Engineer: How does an antibody grip a largely helical surface where greasy side chains sit among charged ones? The target is the carrier domain of nonribosomal peptide synthetase 7 from Gibberella zeae.

Target sequence: TESEYITRTLWAAVLGVDADRIDRHDNFFDIGGDSIIAMKLVAAAKVKGFQIRVLDIFENPVLFKMAVVAQHQT

Starting antibody Fv: VH: QVQLVQSGAEVKKPGSSVKVSCKASGYTFTDFLINWVRQAPGQGLEYLGIIFPGISYTNYNEKFKGRVTITADKSTSTAYMELSSLRSEDTAVYYCARLLTDDTDDEWYIDVWGQGTMVTVSS VL: DVVMTQSPLSLPVTLGQPASISCRSSQSLLLLEGLTFLYWFQQRPGQSPRRLIYQASNLDSGVPDRFSGSGSGTDFTLKISRVEAEDVGVYYCMQEWKLPLTFGQGTKLEIK

Modelled complex:
Amino acid sequence: TESEYITRTLWAAVLGVDADRIDRHDNFFDIGGDSIIAMKLVAAAKVKGFQIRVLDIFENPVLFKMAVVAQHQT
Amino acid sequence: QVQLVQSGAEVKKPGSSVKVSCKASGYTFTDFLINWVRQAPGQGLEYLGIIFPGISYTNYNEKFKGRVTITADKSTSTAYMELSSLRSEDTAVYYCARLLTDDTDDEWYIDVWGQGTMVTVSS
Amino acid sequence: DVVMTQSPLSLPVTLGQPASISCRSSQSLLLLEGLTFLYWFQQRPGQSPRRLIYQASNLDSGVPDRFSGSGSGTDFTLKISRVEAEDVGVYYCMQEWKLPLTFGQGTKLEIK
Repeated sequence: TESEYITRTLWAAVLGVDADRIDRHDNFFDIGGDSIIAMKLVAAAKVKGFQIRVLDIFENPVLFKMAVVAQHQT
Repeated sequence: QVQLVQSGAEVKKPGSSVKVSCKASGYTFTDFLINWVRQAPGQGLEYLGIIFPGISYTNYNEKFKGRVTITADKSTSTAYMELSSLRSEDTAVYYCARLLTDDTDDEWYIDVWGQGTMVTVSS
Repeated sequence: DVVMTQSPLSLPVTLGQPASISCRSSQSLLLLEGLTFLYWFQQRPGQSPRRLIYQASNLDSGVPDRFSGSGSGTDFTLKISRVEAEDVGVYYCMQEWKLPLTFGQGTKLEIK
């Protein structure tokens, strides 16, 4: 989906990996995420007009689930 | 109105433990990260660890090799840092700090530090 | 770990004159335009650190406009256009690019 595409792009930027290497079932924290990277994700999303909170990331760490939560808040 | 108030100064012997408290007020405690930093006399700042009280997420600086434990009590809006097996090198002022907000534009980066807690380790 | 290097470590300045402090990171702190994870703190004698600049160039609330920050992905500068007596203290840069959070060594600003 469009939200999954945007979310994947944001993950790629903050994790420093190619978007093509990110699967929709990946867990943010399993592929290198942490609390600081989560805060960077929030900041990057805001620049793109996309709203997500740090708590949302910890509660929904799987890409396609995180994309649903972010879509609902924009 | 946002405040972090720390427990008082402590004098400890080598090999013992110290637990410093950091009581938060004026904001939703579970929504923000609490960072712990220390400063030895006449020296710079050193990261100890971080906690996200909402989900009890923690990260510790590996330099301390499990001597640091950071916890939070949501019911009292208080974070704690415990340092065990104290050495004279652990003599420092210990700070808690809230580093980020993810709310509105200007409030996103409001930084709040506790007043500091002097811990002196001497034989 | 990201290494933060400050210069100078000691900065004696004549009252009313400008001051400039450099900070260099061992890796880029730039994510996107306007998002650079570099922060400046001031610590007055006997006090807790106070944030001055966030995201490399944005002045924190209540900080006098004689302070400014600038920089690229690895090279950053804190400037004070006109030093006042209240500016005495130690200045630190800090990165929030990755854990562990790391600080520069500090720059002690003194009135000579």

Analyst: All structures and binding outcomes here are computed, not measured. HC and LC mark the binder's heavy and light chains, each numbered sequentially.

Engineer: Would LC Leu32Met, Leu35Tyr and Leu101Phe hurt the binder's grip?

Analyst: Yes, predicted binding weakens sharply. In CDR-L1, Leu32 meets target Ala44 and Leu35 meets target Ala43 and Val47, while CDR-L3's Leu101 touches target Ile36. The replacements may be too bulky, but the mutant cannot be placed reliably.

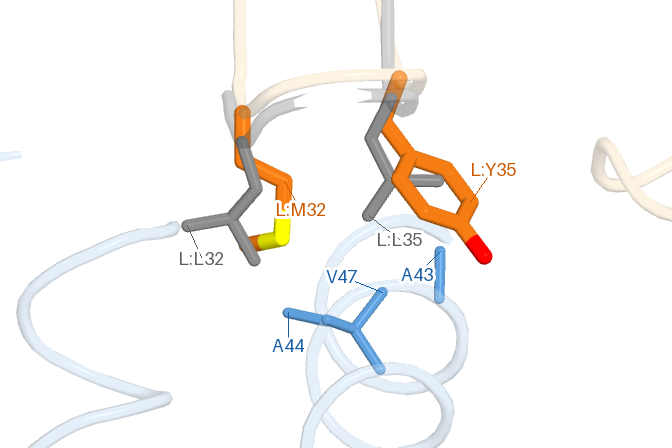
LC Leu35Tyr and Leu32Met, old side chains gray and new orange, with target Ala43, Ala44 and Val47 in blue. Each close-up shows one of several predicted models, with close polar atoms joined by dashes; the discussion ignores those that don't recur across predictions.

Engineer: Do HC Leu33Phe, Phe52Tyr and Ile55Phe enhance binding?

Analyst: Yes, modelled binding improves, and all three carry forward. In CDR-H1, Phe33 keeps target Ser35 and Met39 and adds Val54 and Phe58. In CDR-H2, Tyr52 keeps target Val54 and Phe58 but releases Leu55, while Phe55 extends from target Phe58 to Leu55 and Glu59. Broader aromatic packing plausibly outweighs HC Asp102's lost hydrogen bond to target Val54's backbone.

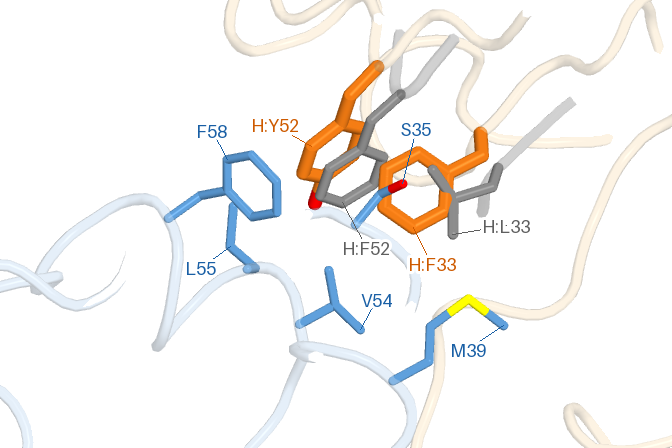
HC Leu33Phe and Phe52Tyr with target Ser35, Met39, Val54, Leu55 and Phe58.

Engineer: Describe the predicted consequence of HC Asp102Phe with LC Glu96Met.

Analyst: Improvement. Both are kept. In CDR-H3, Asp102 has no lasting contact, whereas Phe102 grazes target Ala43. CDR-L3's position 96 shifts from target Ile36 to Met39. Removing two acids near nonpolar side chains may help, though neither substitution is isolated.

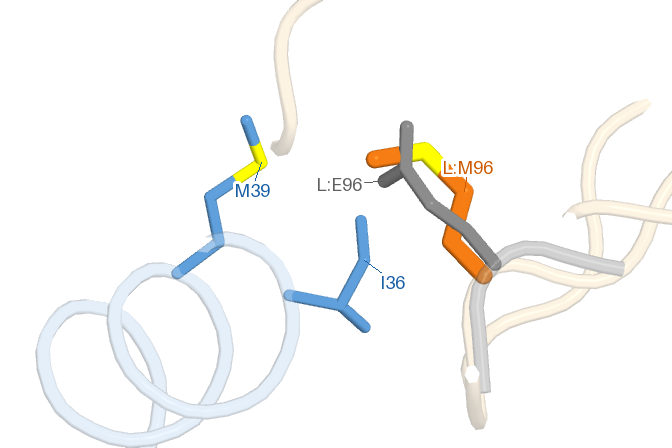
LC Glu96Met with target Ile36 and Met39.

Engineer: True or false: HC Phe55Leu binds less well than the best design so far.

Analyst: True, as modelled. Leucine retains target Phe58 but loses Leu55 and Glu59, suggesting that the ring's reach matters. HC Tyr57 also loses its hydrogen bond to target Ser35's backbone.

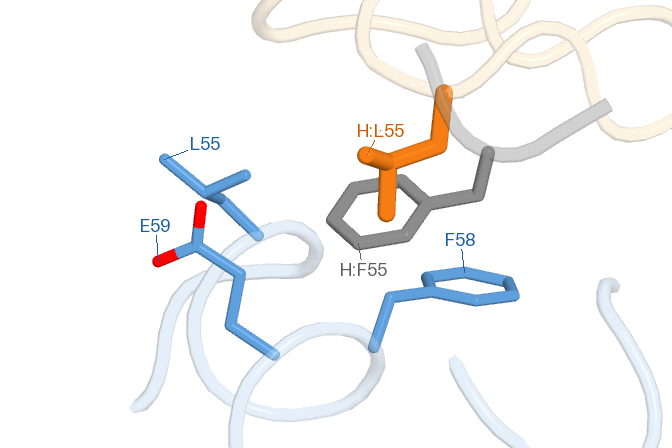
HC Phe55Leu with target Leu55, Phe58 and Glu59.

Engineer: Following HC Ile50Leu, HC Phe55Glu and LC Trp97Gln, how does binding compare?

Analyst: It is predicted to be far worse. CDR-H2's Leu50 sits more snugly against target Ser35, but HC Glu55 packs against only target Phe58 and may be repelled by target Glu59. In CDR-L3, Gln97 keeps the backbone hydrogen bond to target Lys40 but trades tryptophan's packing for another hydrogen bond.

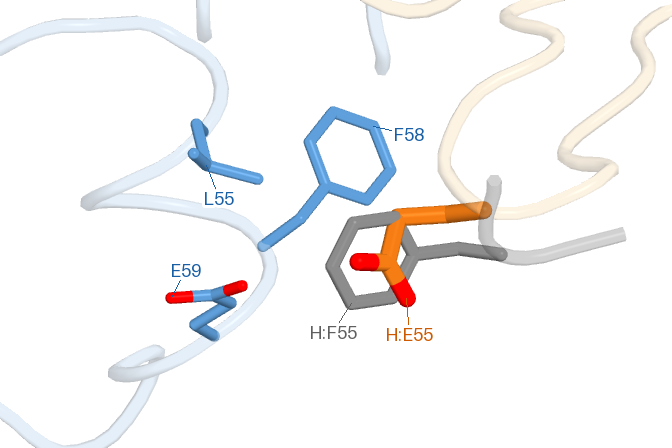
HC Phe55Glu with target Leu55, Phe58 and Glu59.

Engineer: Would HC Asp103Lys with LC Leu31Tyr and Leu32Met hurt the grip?

Analyst: Yes, computed binding falls steeply. CDR-H3's position 103 loses its backbone hydrogen bond to target Lys46, perhaps because two lysines repel. In CDR-L1, position 31 moves from target Val14 to Ala44, which LC position 32 abandons.

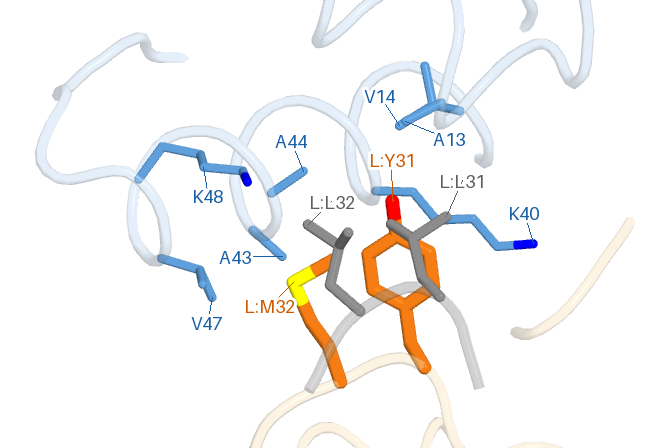
LC Leu31Tyr and Leu32Met with target residues including Val14 and Ala44.

Engineer: Do HC Tyr52Phe and LC Leu31Ile enhance binding?

Analyst: No, they reduce predicted binding. Without its hydroxyl, HC Phe52 keeps target Val54 but exchanges Phe58 for Leu55. LC Ile31 retains target Val14 and, like LC Leu32, gains target Ala13. The lost aromatic contact may outweigh those gains.

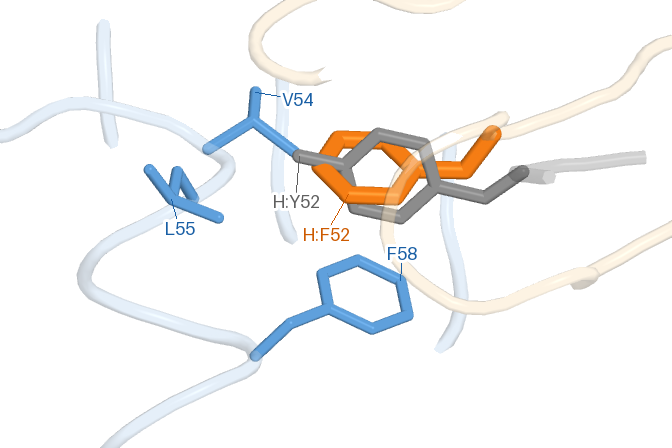
HC Tyr52Phe with target Val54, Leu55 and Phe58.

Engineer: Give a verdict on the predicted effect of HC Phe55Ile.

Analyst: Decline. Restoring the starting isoleucine drops target Leu55 and Glu59, leaving Phe58. This isolates a benefit of phenylalanine: being hydrophobic is apparently not enough here.

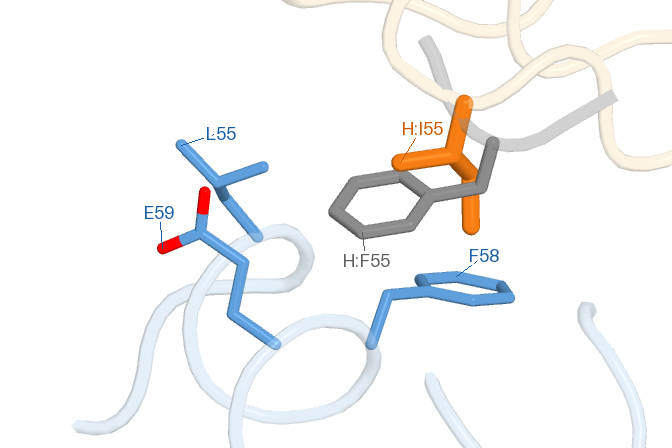
HC Phe55Ile with target Leu55, Phe58 and Glu59.

Engineer: True or false: HC Phe55Ile with LC Met96Leu and Lys98Gln weakens binding.

Analyst: True, in the prediction. HC Ile55 again holds only target Phe58. LC Leu96 leaves target Met39 and merely brushes Ile36 and Lys40, while CDR-L3's position 98 still skims target Ile36. HC Leu99 gains target Met39 and HC Asp103 hydrogen-bonds to target Val54's backbone, evidently without compensating.

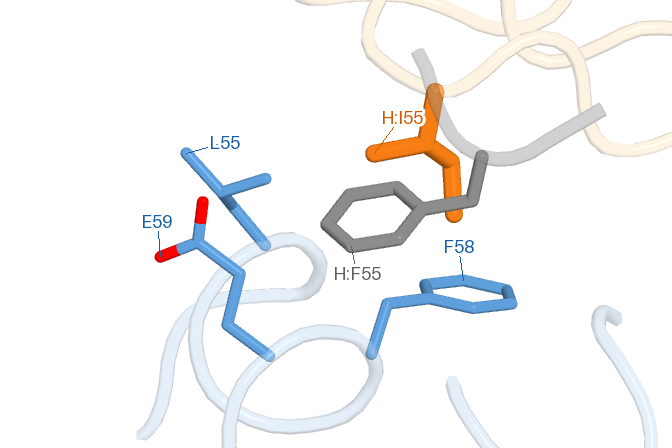
HC Phe55Ile in this mutant, with target Leu55, Phe58 and Glu59.

Engineer: Following LC Phe37Tyr and Trp97Arg, how does the binder compare?

Analyst: Its modelled binding is much worse. Both original rings lie against target Lys40, and CDR-L1's Phe37 also meets target Ala43. Arginine could repel that lysine, but there is no trustworthy pose to confirm it.

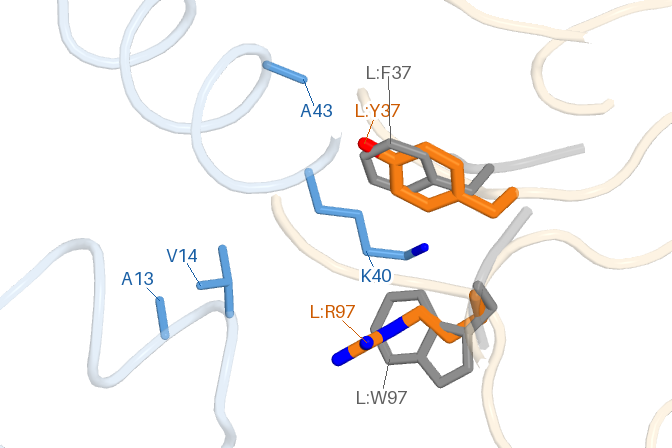
LC Trp97Arg and Phe37Tyr with target Ala13, Val14, Lys40 and Ala43.

Engineer: Would LC Lys98Asn hurt the grip?

Analyst: No, binding is expected to hold steady. Lysine only skims target Ile36, and asparagine skims target Ile36 and Lys40, so little seems at stake. The best design so far keeps lysine.

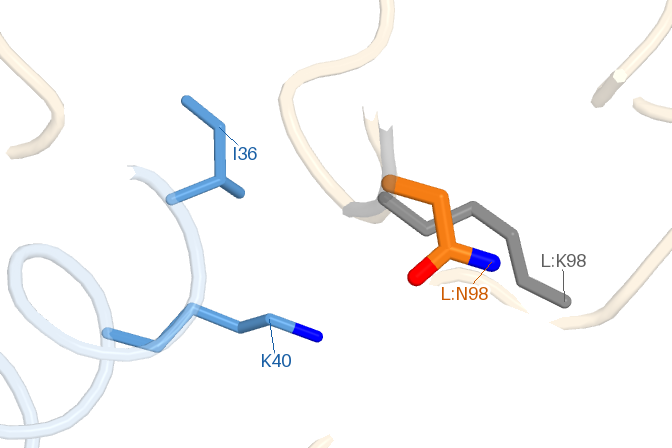
LC Lys98Asn with target Ile36 and Lys40.

Engineer: Does HC Trp108Ser enhance binding?

Analyst: No, predicted binding is essentially unaltered, and tryptophan stays. This CDR-H3 position meets target Ala43 in the starting design, but by now neither side chain makes a persistent contact.

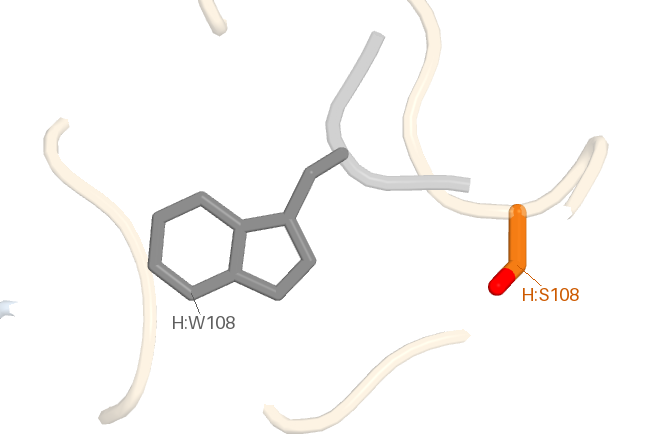
HC Trp108Ser, the old binder overlaid on the new pose, with no target residue close enough to draw.

Engineer: What is predicted for HC Phe55Ile and Thr101Leu with LC Leu35Phe?

Analyst: Decline, and a large one. CDR-H3's Leu101 presses against target Met39, which threonine only grazes, but LC Met96 loses that contact. HC Ile55 again sheds target Leu55 and Glu59. LC Phe35 keeps target Ala43 and Val47 but loses Ala44, although LC Leu31 gains target Lys40. Several losses probably add up.

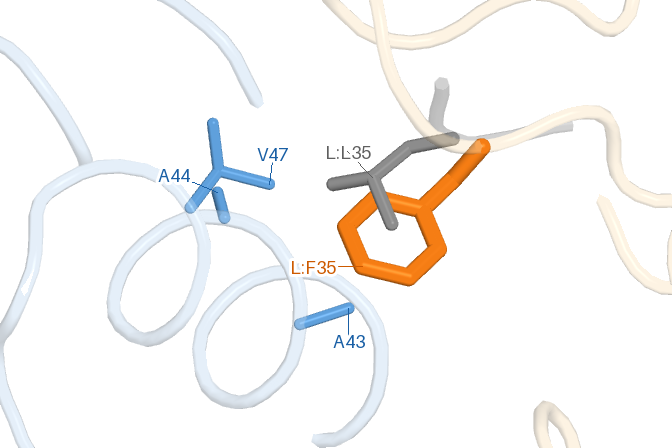
LC Leu35Phe with target Ala43, Ala44 and Val47.

Engineer: True or false: with HC Phe102Gln, HC Asp103Tyr and LC Leu31Phe, the mutant binds less well.

Analyst: True, as computed. HC position 102 swaps a faint touch on target Ala43 for one on Val54. HC Tyr103 brushes target Val42 and Lys46 but loses the backbone hydrogen bond to the latter, and LC Leu35 loses target Ala44. Those losses may dominate, even though LC Phe31 adds target Ala13 to Val14 and LC Glu33 gains target Val47.

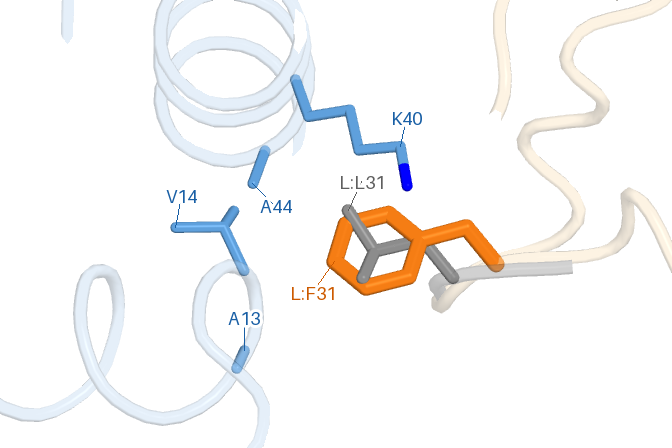
LC Leu31Phe with target Ala13, Val14, Lys40 and Ala44.

Engineer: Following HC Thr58Pro, how does the mutant compare with the best design so far?

Analyst: It is predicted to bind better, and proline is kept. Neither residue holds the target, so proline may act by restricting CDR-H2's backbone. HC Ile50 now nestles against target Ser35, whose backbone gains a hydrogen bond from HC Asn59. HC Tyr57 gives up its packing and hydrogen bond there for target Phe29, and LC Leu31 loses target Val14.

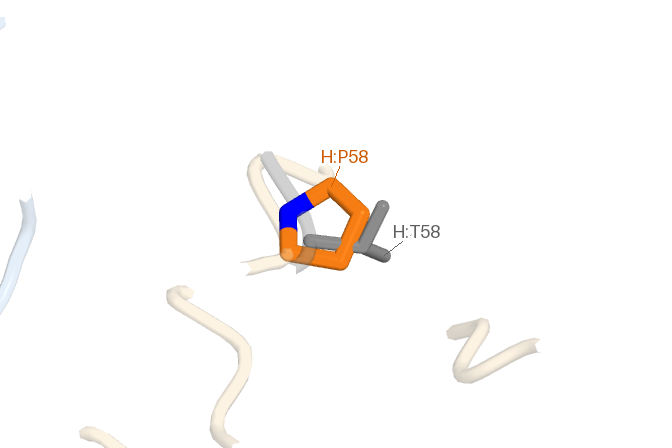
HC Thr58Pro, with no target residue close enough to draw.

Engineer: Would HC Ser56Gly and Glu107Gly with LC Glu33Pro hurt the grip?

Analyst: Yes, modelled binding weakens. Neither HC position engages the target before or after, and CDR-L1's position 33 loses a faint touch on target Val47. HC Trp108 gains target Met39 and Ala43, but LC Leu35 loses target Ala44 and LC Met96 loses target Met39. The glycines may loosen CDR-H2 and CDR-H3, or proline may distort CDR-L1.

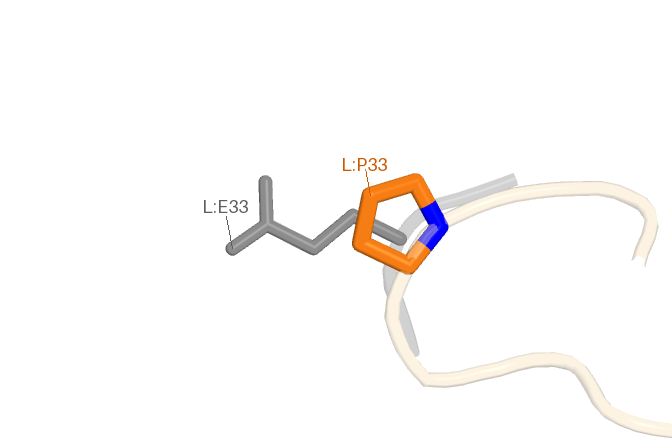
LC Glu33Pro, with no target residue close enough to draw.

Engineer: Which design is best overall?

Analyst: The one carrying HC Leu33Phe, Phe52Tyr, Ile55Phe, Thr58Pro and Asp102Phe with LC Glu96Met, predicted to bind far better than the start.

Its sequence: VH: QVQLVQSGAEVKKPGSSVKVSCKASGYTFTDFFINWVRQAPGQGLEYLGIIYPGFSYPNYNEKFKGRVTITADKSTSTAYMELSSLRSEDTAVYYCARLLTFDTDDEWYIDVWGQGTMVTVSS VL: DVVMTQSPLSLPVTLGQPASISCRSSQSLLLLEGLTFLYWFQQRPGQSPRRLIYQASNLDSGVPDRFSGSGSGTDFTLKISRVEAEDVGVYYCMQMWKLPLTFGQGTKLEIK

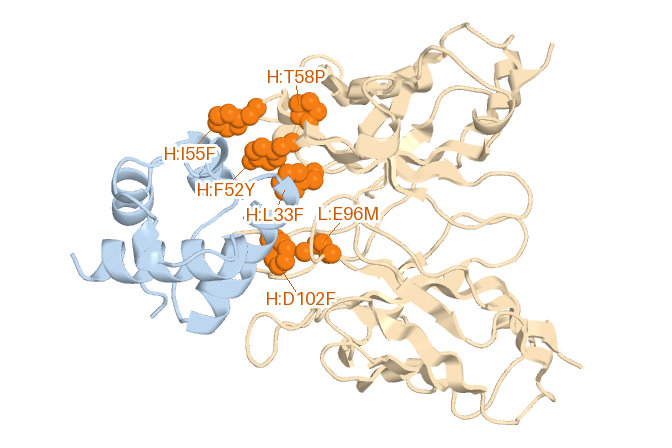
The final complex, target pale blue and binder pale orange, with substituted side chains as orange spheres.

Engineer: What does this target want from a binder?

Analyst: The predictions favor broad aromatic coverage: HC Phe33, Tyr52, Phe55 and Tyr57 around target Met39, Val54, Leu55 and Phe58. The evidence is clearest at HC 55, where leucine and isoleucine each fall short. They also favor nonpolar side chains around target Ile36 and Met39, supplied by HC Leu100 and Phe102 and LC Met96, Leu99 and Leu101.

LC Leu32 and Leu35 cover the target helix around Ala44, and the rings of LC Phe37 and Trp97 lie against target Lys40. Proline at HC 58 appears to help indirectly, with HC Asn59 hydrogen-bonding to target Ser35.

The predictions argue against like charges beside target Glu59, Lys40 or Lys46, and against aromatics at LC 31 and 35, though these cautions come from combined substitutions, so no single one can take the blame.